The target is a bacterial putative Se/S carrier protein-like domain-containing protein.

Target sequence: MPSPFLHEPTCVVILFSIHFVLKAEKLLKKESITHDVIPVPREISSDCGMAVEFLCRDQERVMDLLRSASIHIAGLYRRKGEGGFCLLSISA

Starting antibody Fv, numbered sequentially along each chain: VH: QVQLQESGPGLVKPSETLSLTCTVSGSSLSSYIWHWVRQPPGKGLEGLGVIYGDGSTFYNSALMSRVTISKDNSKSQVSLKMSSLTAADTAVYYCARRPPLSGMDVWGQGTTVTVSS VL: DIQMTQSPSSLSASLGDRVTISCSASQGIYGYLNWYQQKPDGTVKLLIYYTNNLQSGVPSRFSGSGSGTDYTLTISSLQPEDIATYYCQQSNSSSRTFGGGTKLEIK

Predicted structure:
Amino acid sequence: MPSPFLHEPTCVVILFSIHFVLKAEKLLKKESITHDVIPVPREISSDCGMAVEFLCRDQERVMDLLRSASIHIAGLYRRKGEGGFCLLSISA
Amino acid sequence: QVQLQESGPGLVKPSETLSLTCTVSGSSLSSYIWHWVRQPPGKGLEGLGVIYGDGSTFYNSALMSRVTISKDNSKSQVSLKMSSLTAADTAVYYCARRPPLSGMDVWGQGTTVTVSS
Amino acid sequence: DIQMTQSPSSLSASLGDRVTISCSASQGIYGYLNWYQQKPDGTVKLLIYYTNNLQSGVPSRFSGSGSGTDYTLTISSLQPEDIATYYCQQSNSSSRTFGGGTKLEIK
């Protein structure tokens, strides 16, 4: 089945709880921003949890929404080939 | 009715620090993103930076070492500080409000700042 | 940073003319482009956001189009109150870069 992200780079945001993941998902759905709720990749953290993946081209839109709703992030990553990630931002 | 009004000194000396205040009426600060934009005489608009409702800031990379944006929710004010002024900083300075995912939908009328000896 | 180039830098047109102003980005911006109007007295207002969404209170003679790197603002029938400078702005990156502006005059 084709990925909703089809050949575009994706970014993954890590949030502090499932509560914030669900809130973020609601905001992204409302704005029709393509996203997926995924398990936190092991390459980022061995902890169990959920994260939100979205198109990197939507990064500014996603961060606009999250910051405006006071949803603090634990980290923002770009997915690289071969299962790696590049850290883009971390909460202060 | 949302209104934004910039205030501050009209004339400032080189090497000094500019302090401007944007007073907001008719809108909460926390639900919107707040911008500072300037326009040198005869030139175009240049964004200086933004502050989000949660206090996070992003600055124009060419100016980020000299610019600080802050806000005071109790006074409904957004502030700009810019250090190490030169004549090139002479401009009209605007504050502007932005809803998420949109453009800057409300602008102040602008305040003129002249940097001169 | 994403550079924005507007053309023309200035233009004169007659009342009732169809006016088109162009804006080109140094890289694809996926439709994240806004248009602003600055009147001669310095007042600025948002006309269009995200390529073609008309801001509330803006006359329907204004429209936007484009994709990728190339975007346009169109005024279908020029009115006297449209004397202004028009700016595009990309919102694809945090720098949110403005174009250099297009000064529109009547005649």
């Amino acid at each position: 089945m084709p990925s909703p992200f089809l050949h575009e780079p994706t970014c993954v945001v890590i949030l502090f709880s499932i509560h914030f993941v669900l809130k973020a998902e609601k905001l992204l759905k409302k704005e029709s921003i393509t996203h997926d709720v995924i398990p936190v990749p092991r390459e980022i953290s061995s902890d169990c949890g959920m994260a939100v993946e979205f198109l990197c081209r939507d990064q500014e839109r996603v961060m606009d929404l999250l910051r405006s709703a006071s949803i603090h992030i634990a980290g923002l990553y770009r997915r690289k080939g071969e299962g790696g990630f590049c850290l883009l931002s971390i909460s202060a | 009715q949302v209104q934004l009004q910039e205030s501050g000194p009209g004339l400032v000396k080189p090497s000094e620090t500019l302090s401007l205040t944007c007073t907001v009426s008719g809108s909460s600060l926390s639900s919107y993103i707040w911008h500072w934009v300037r326009q040198p005489p005869g030139k175009g608009l240049e964004g200086l930076g933004v502050i989000y409702g949660d206090g996070s800031t992003f600055y124009n990379s060419a100016l980020m070492s000299r610019v600080t944006i802050s806000k005071d929710n109790s006074k409904s004010q957004v502030s700009l500080k810019m250090s190490s002024l030169t004549a090139a900083d002479t401009a009209v300075y605007y504050c502007a409000r932005r809803p998420p995912l949109s453009g800057m939908d409300v602008w102040g009328q602008g305040t003129t700042v002249t940097v001169s000896s | 940073d994403i550079q924005m180039t507007q053309s023309p830098s200035s233009l004169s047109a007659s009342l009732g003319d169809r006016v088109t102003i162009s804006c080109s980005a140094s890289q694809g911006i996926y439709g994240y482009l806004n248009w602003y109007q600055q009147k001669p007295d310095g007042t600025v207002k948002l006309l269009i956001y995200y390529t073609n969404n008309l801001q509330s209170g803006v006359p329907s003679r204004f429209s936007g189009s484009g994709s990728g790197t190339d975007y346009t603002l169109t005024i279908s029938s020029l009115q006297p109150e449209d004397i202004a400078t028009y700016y595009c702005q990309q919102s694809n990156s945090s720098s949110r870069t403005f174009g250099g502006g297009t000064k529109l005059e009547i005649k």

Every structure and binding outcome described here is predicted by computation rather than measured.

## Mutant 1

Heavy-chain D54→Y with light-chain Y30→Q is predicted to be, in a word, worse, and by a wide margin. In the starting design, heavy-chain D54 in CDR-H2 rests against target R67, and light-chain Y30 in CDR-L1 against target R57. The mutant has no reliable docked model, and the two effects cannot be separated. The starting design remains the current lead.

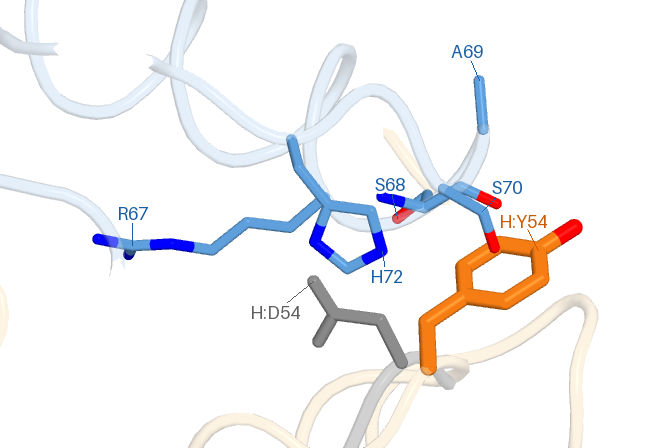
Heavy-chain D54→Y overlaid on the earlier pose, with the old side chain gray, the new one orange, and target R67, S68, A69, S70 and H72 blue. These views use one predicted model apiece and draw its polar contacts as dashes; only those that persist from model to model count as bonds in the text.

## Mutant 2

Under light-chain S94→D, predicted affinity falls sharply. This CDR-L3 serine only grazes target E60. An aspartate might repel that glutamate, although the mutant's placement is too uncertain to confirm this.

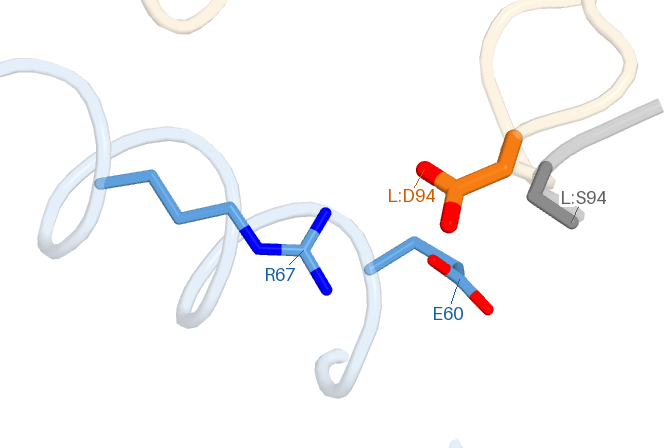
Light-chain S94→D with target E60 and R67.

## Mutant 3

Heavy-chain D54→S with F58→K is expected to bind more loosely than the current lead. Both original CDR-H2 residues lie against target R67. Removing an acid and adding a lysine near an arginine may be electrostatically unfavorable, but the new contacts are unresolved.

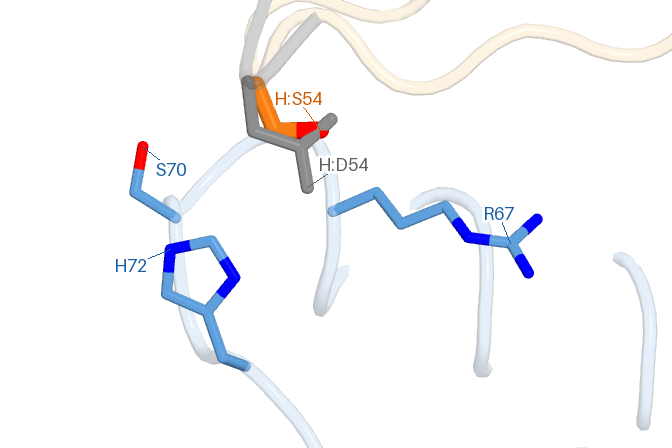
Heavy-chain D54→S overlaid on the earlier pose, with target R67, S70 and H72.

## Mutant 4

The one-word prediction for heavy-chain F58→L is better. Leucine meets target R67 as phenylalanine does, suggesting that an aliphatic side chain suffices against the arginine. Heavy-chain Y52 meanwhile loses its packing against target D64, so the contacts do not readily explain the gain. This mutant becomes the current lead.

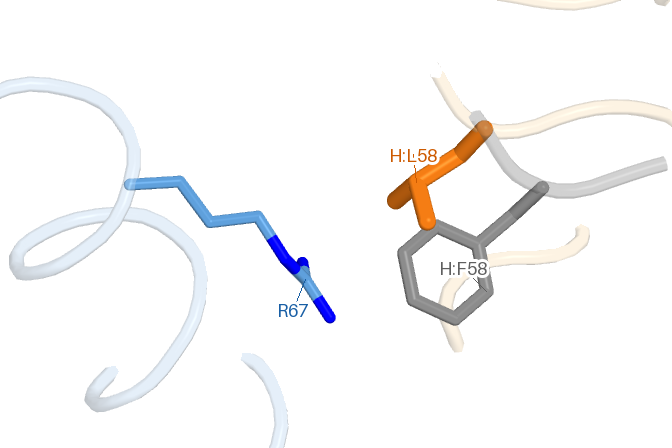
Heavy-chain F58→L with target R67.

## Mutant 5

Under light-chain Y32→Q, computed affinity goes up. The CDR-L1 tyrosine hydrogen-bonds to target D58 and R61 and leans on R61. Glutamine keeps that packing but bonds instead to the backbone of target R57, while light-chain Y50 gains contact with target R61. The slimmer, flexible amide may let the light chain settle more comfortably. The replacement joins heavy-chain L58 in the current lead.

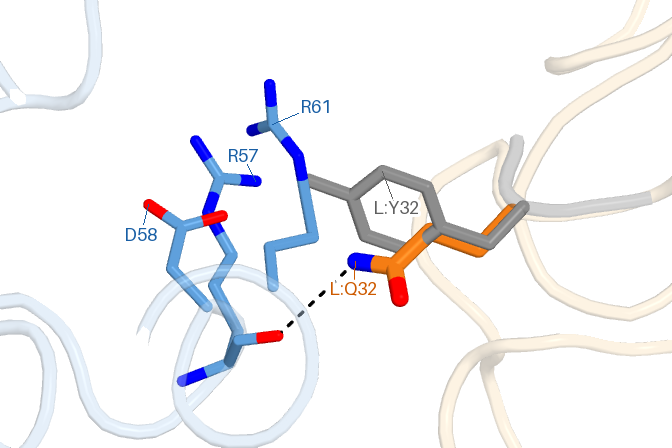
Light-chain Y32→Q with target R57, D58 and R61.

## Mutant 6

Heavy-chain I33→K is modelled as binding far more loosely than the current lead. The CDR-H1 isoleucine lightly brushes target D64 and S68. Lysine could in principle pair with that aspartate, but no dependable complex emerges. One possibility is crowding of positive charge, since heavy-chain R98 and light-chain R96 already engage target D64.

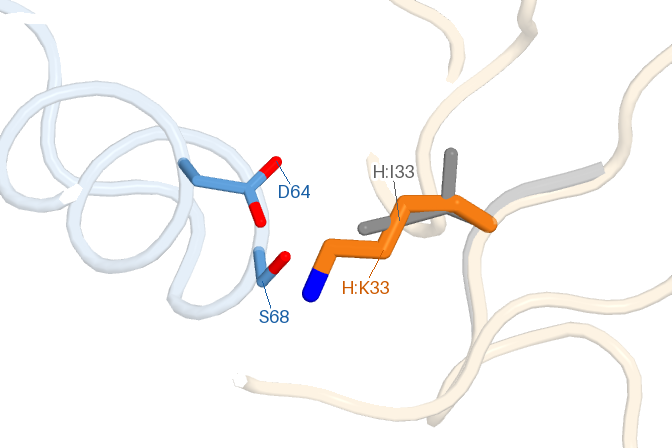
Heavy-chain I33→K overlaid on the earlier pose, with target D64 and S68.

## Mutant 7

Put briefly, the prediction for heavy-chain L101→Y is much worse. This CDR-H3 leucine nestles against target E31, R61 and L65, and its backbone hydrogen-bonds to target D64. The mutant cannot be placed with confidence; a larger ring with a polar tip may fit poorly among these helical residues.

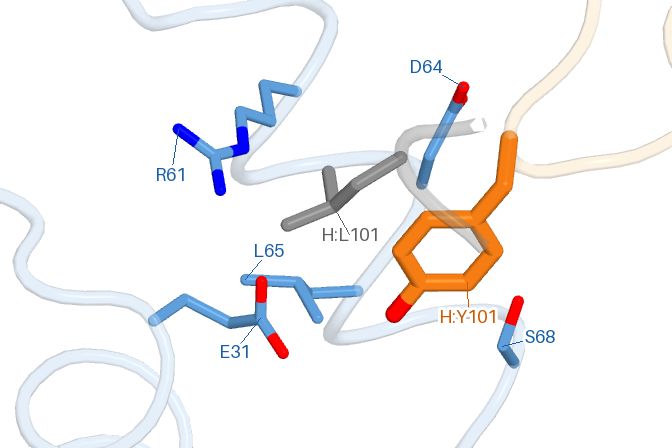
Heavy-chain L101→Y with target E31, R61, D64, L65 and S68.

## Mutant 8

With heavy-chain P100→I and light-chain S94→N, expected affinity drops steeply. The CDR-H3 proline sits against target S68, while the serine scarcely reaches target E60. Losing proline's backbone constraint could loosen the loop, but the new interface is uncertain and neither replacement is tested alone.

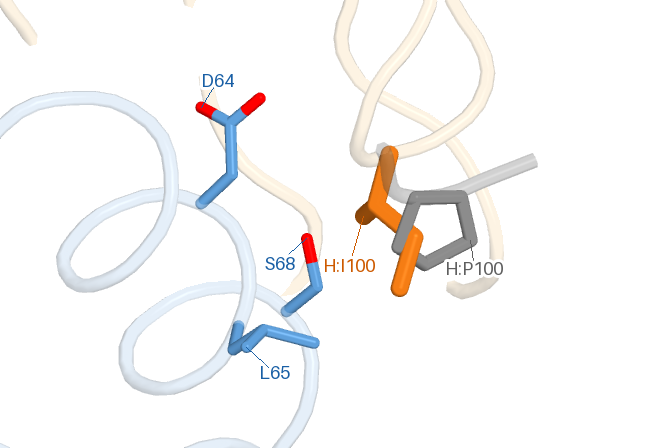
Heavy-chain P100→I with target D64, L65 and S68.

## Mutant 9

Heavy-chain L58→G with light-chain S94→R gives far weaker predicted binding than the current lead. Glycine gives up the leucine's packing against target R67 and makes no lasting contact. The new arginine lies against target E60 but also brings its positive charge close to target R67. Lost packing, repulsion or both could account for the decline.

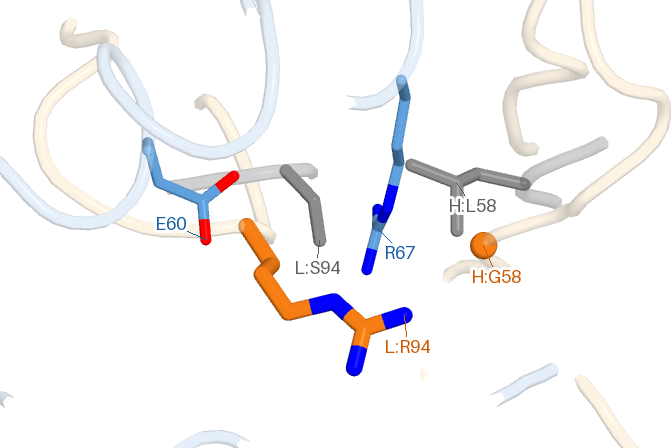
Light-chain S94→R and heavy-chain L58→G with target E60 and R67.

## Mutant 10

In short, heavy-chain L101→F is computed to be much worse. Leucine's contacts with target E31, R61 and L65 give way to an ill-defined complex. Because phenylalanine lacks a hydroxyl, that group alone is unlikely to explain the tyrosine result; the ring's bulk or flatness may matter in both.

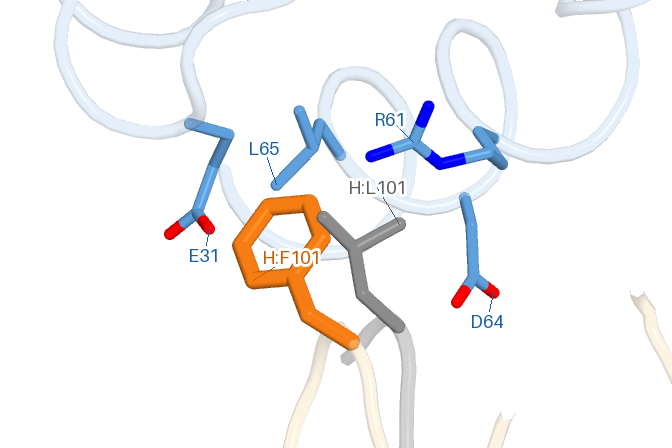
Heavy-chain L101→F overlaid on the earlier pose, with target E31, R61, D64 and L65.

## Mutant 11

Under heavy-chain L101→M, modelled affinity goes down greatly. Methionine is hydrophobic and close to leucine in size, yet yields no trustworthy arrangement against target E31, R61 and L65. Together with the aromatic replacements, this suggests that the site favors leucine's compact, branched shape over hydrophobicity in general.

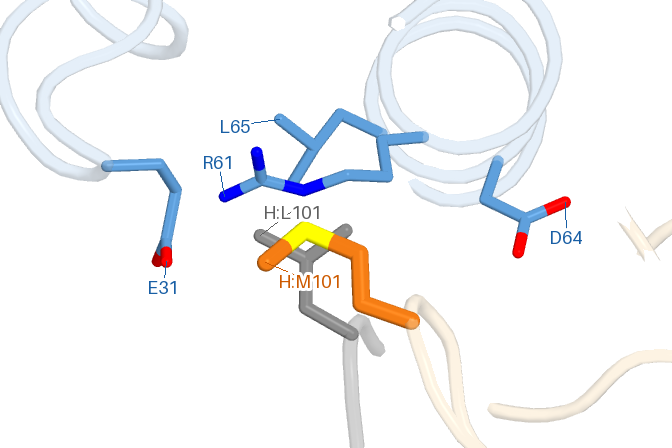
Heavy-chain L101→M with target E31, R61, D64 and L65.

## Mutant 12

Heavy-chain I33→V is expected to bind much less tightly than the current lead. Valine is only one methylene smaller, yet the binding mode becomes uncertain. Isoleucine's marginal contacts with target D64 and S68 do not explain this. Since lysine also fares poorly, isoleucine may instead support the neighboring antibody loops.

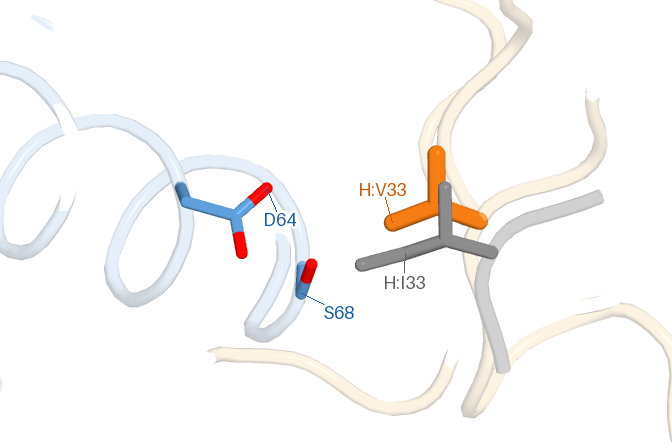
Heavy-chain I33→V with target D64 and S68.

## Mutant 13

The predicted verdict on heavy-chain P100→D is, simply, far worse. Proline rests against target S68, whereas the aspartate mutant finds no convincing placement. As isoleucine at this position also accompanies a large loss, the ring may help hold CDR-H3 in shape, with the added charge a possible further cost.

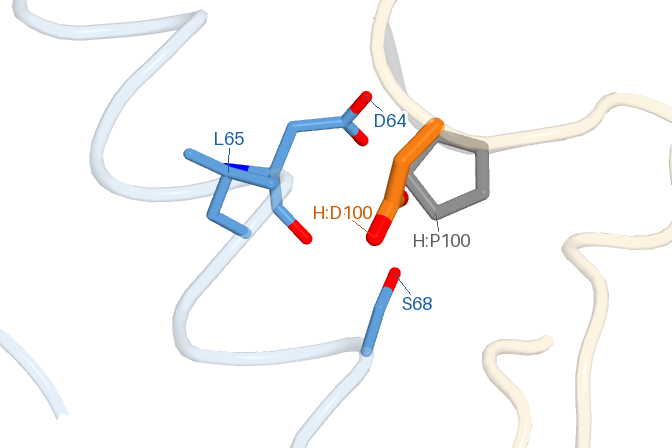
Heavy-chain P100→D overlaid on the earlier pose, with target D64, L65 and S68.

## Mutant 14

Under heavy-chain D54→S alone, predicted affinity falls a long way. In the current lead the aspartate contacts target S70; the serine's contacts cannot be assigned reliably. Every mutant lacking this aspartate loses ground, and this one isolates the position. The carboxylate may complement nearby target R67 or stabilize the CDR-H2 turn.

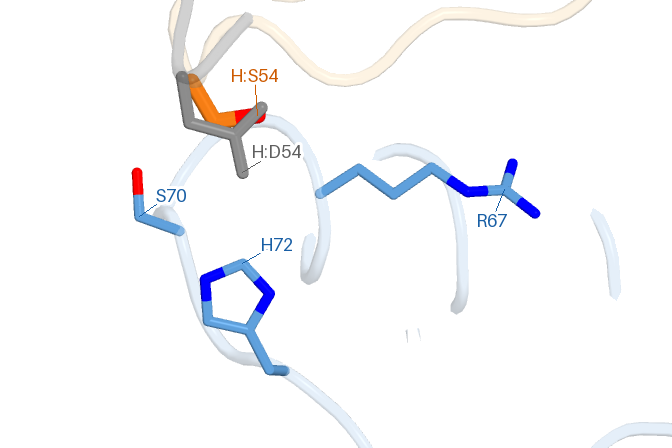
Heavy-chain D54→S overlaid on the earlier pose, with target R67, S70 and H72.

## Mutant 15

Heavy-chain S102→R with light-chain Y30→F is predicted to bind more tightly than the current lead. Neither serine nor arginine at this CDR-H3 position contacts the target persistently. Phenylalanine preserves tyrosine's packing against target R57, suggesting that the hydroxyl is dispensable, and heavy-chain Y52 gains a hydrogen bond to target R67. The benefit may be indirect and cannot be assigned to either replacement. Both are retained.

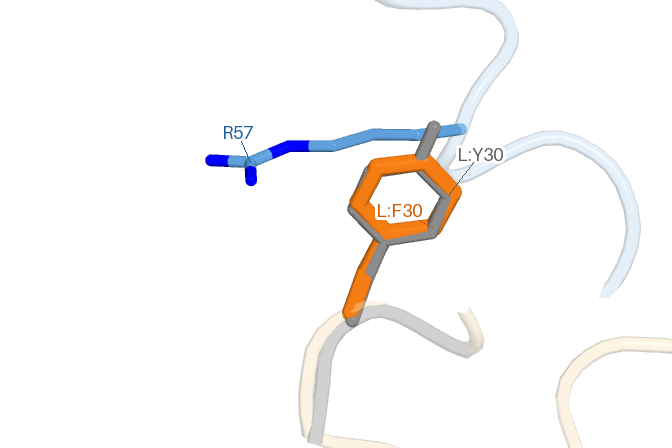
Light-chain Y30→F with target R57.

## What the predictions favor

The best design overall is mutant 15, which carries heavy-chain F58→L and S102→R with light-chain Y30→F and Y32→Q. Its interface is modelled confidently, and its predicted binding is far better than that of the starting design.

Final sequence: VH: QVQLQESGPGLVKPSETLSLTCTVSGSSLSSYIWHWVRQPPGKGLEGLGVIYGDGSTLYNSALMSRVTISKDNSKSQVSLKMSSLTAADTAVYYCARRPPLRGMDVWGQGTTVTVSS VL: DIQMTQSPSSLSASLGDRVTISCSASQGIFGQLNWYQQKPDGTVKLLIYYTNNLQSGVPSRFSGSGSGTDYTLTISSLQPEDIATYYCQQSNSSSRTFGGGTKLEIK

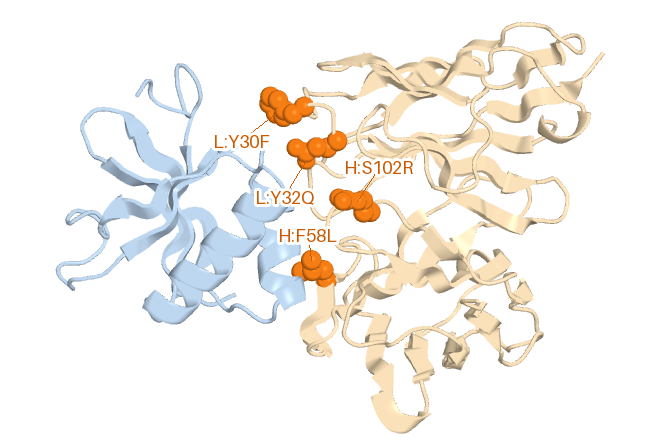
The whole final complex, with the target pale blue, the binder pale orange and side chains that differ from the start as orange spheres.

The modelled interface centers on target D64, which forms salt bridges with heavy-chain R98 and light-chain R96 and hydrogen bonds with heavy-chain Y52 and the heavy-chain L101 backbone. Light-chain R96 also pairs with target E60. These arginines and the tyrosine are never replaced, so their importance is inferred from contacts alone.

In the heavy chain, the predictions favor leucine at 101 against target E31, R61 and L65, proline at 100 against target S68, aspartate at 54 beside target S70, and leucine at 58 against target R67. In the light chain, they favor an aromatic ring at 30 against target R57 and glutamine at 32, which, like light-chain N92, hydrogen-bonds to that arginine's backbone.

They disfavor aromatic or unbranched replacements at heavy-chain 101, loss of heavy-chain P100 or D54, and disturbance of heavy-chain I33 or light-chain S94, where only aspartate is tested alone. Although these last two residues hardly meet the target, the predictions favor leaving them as they are.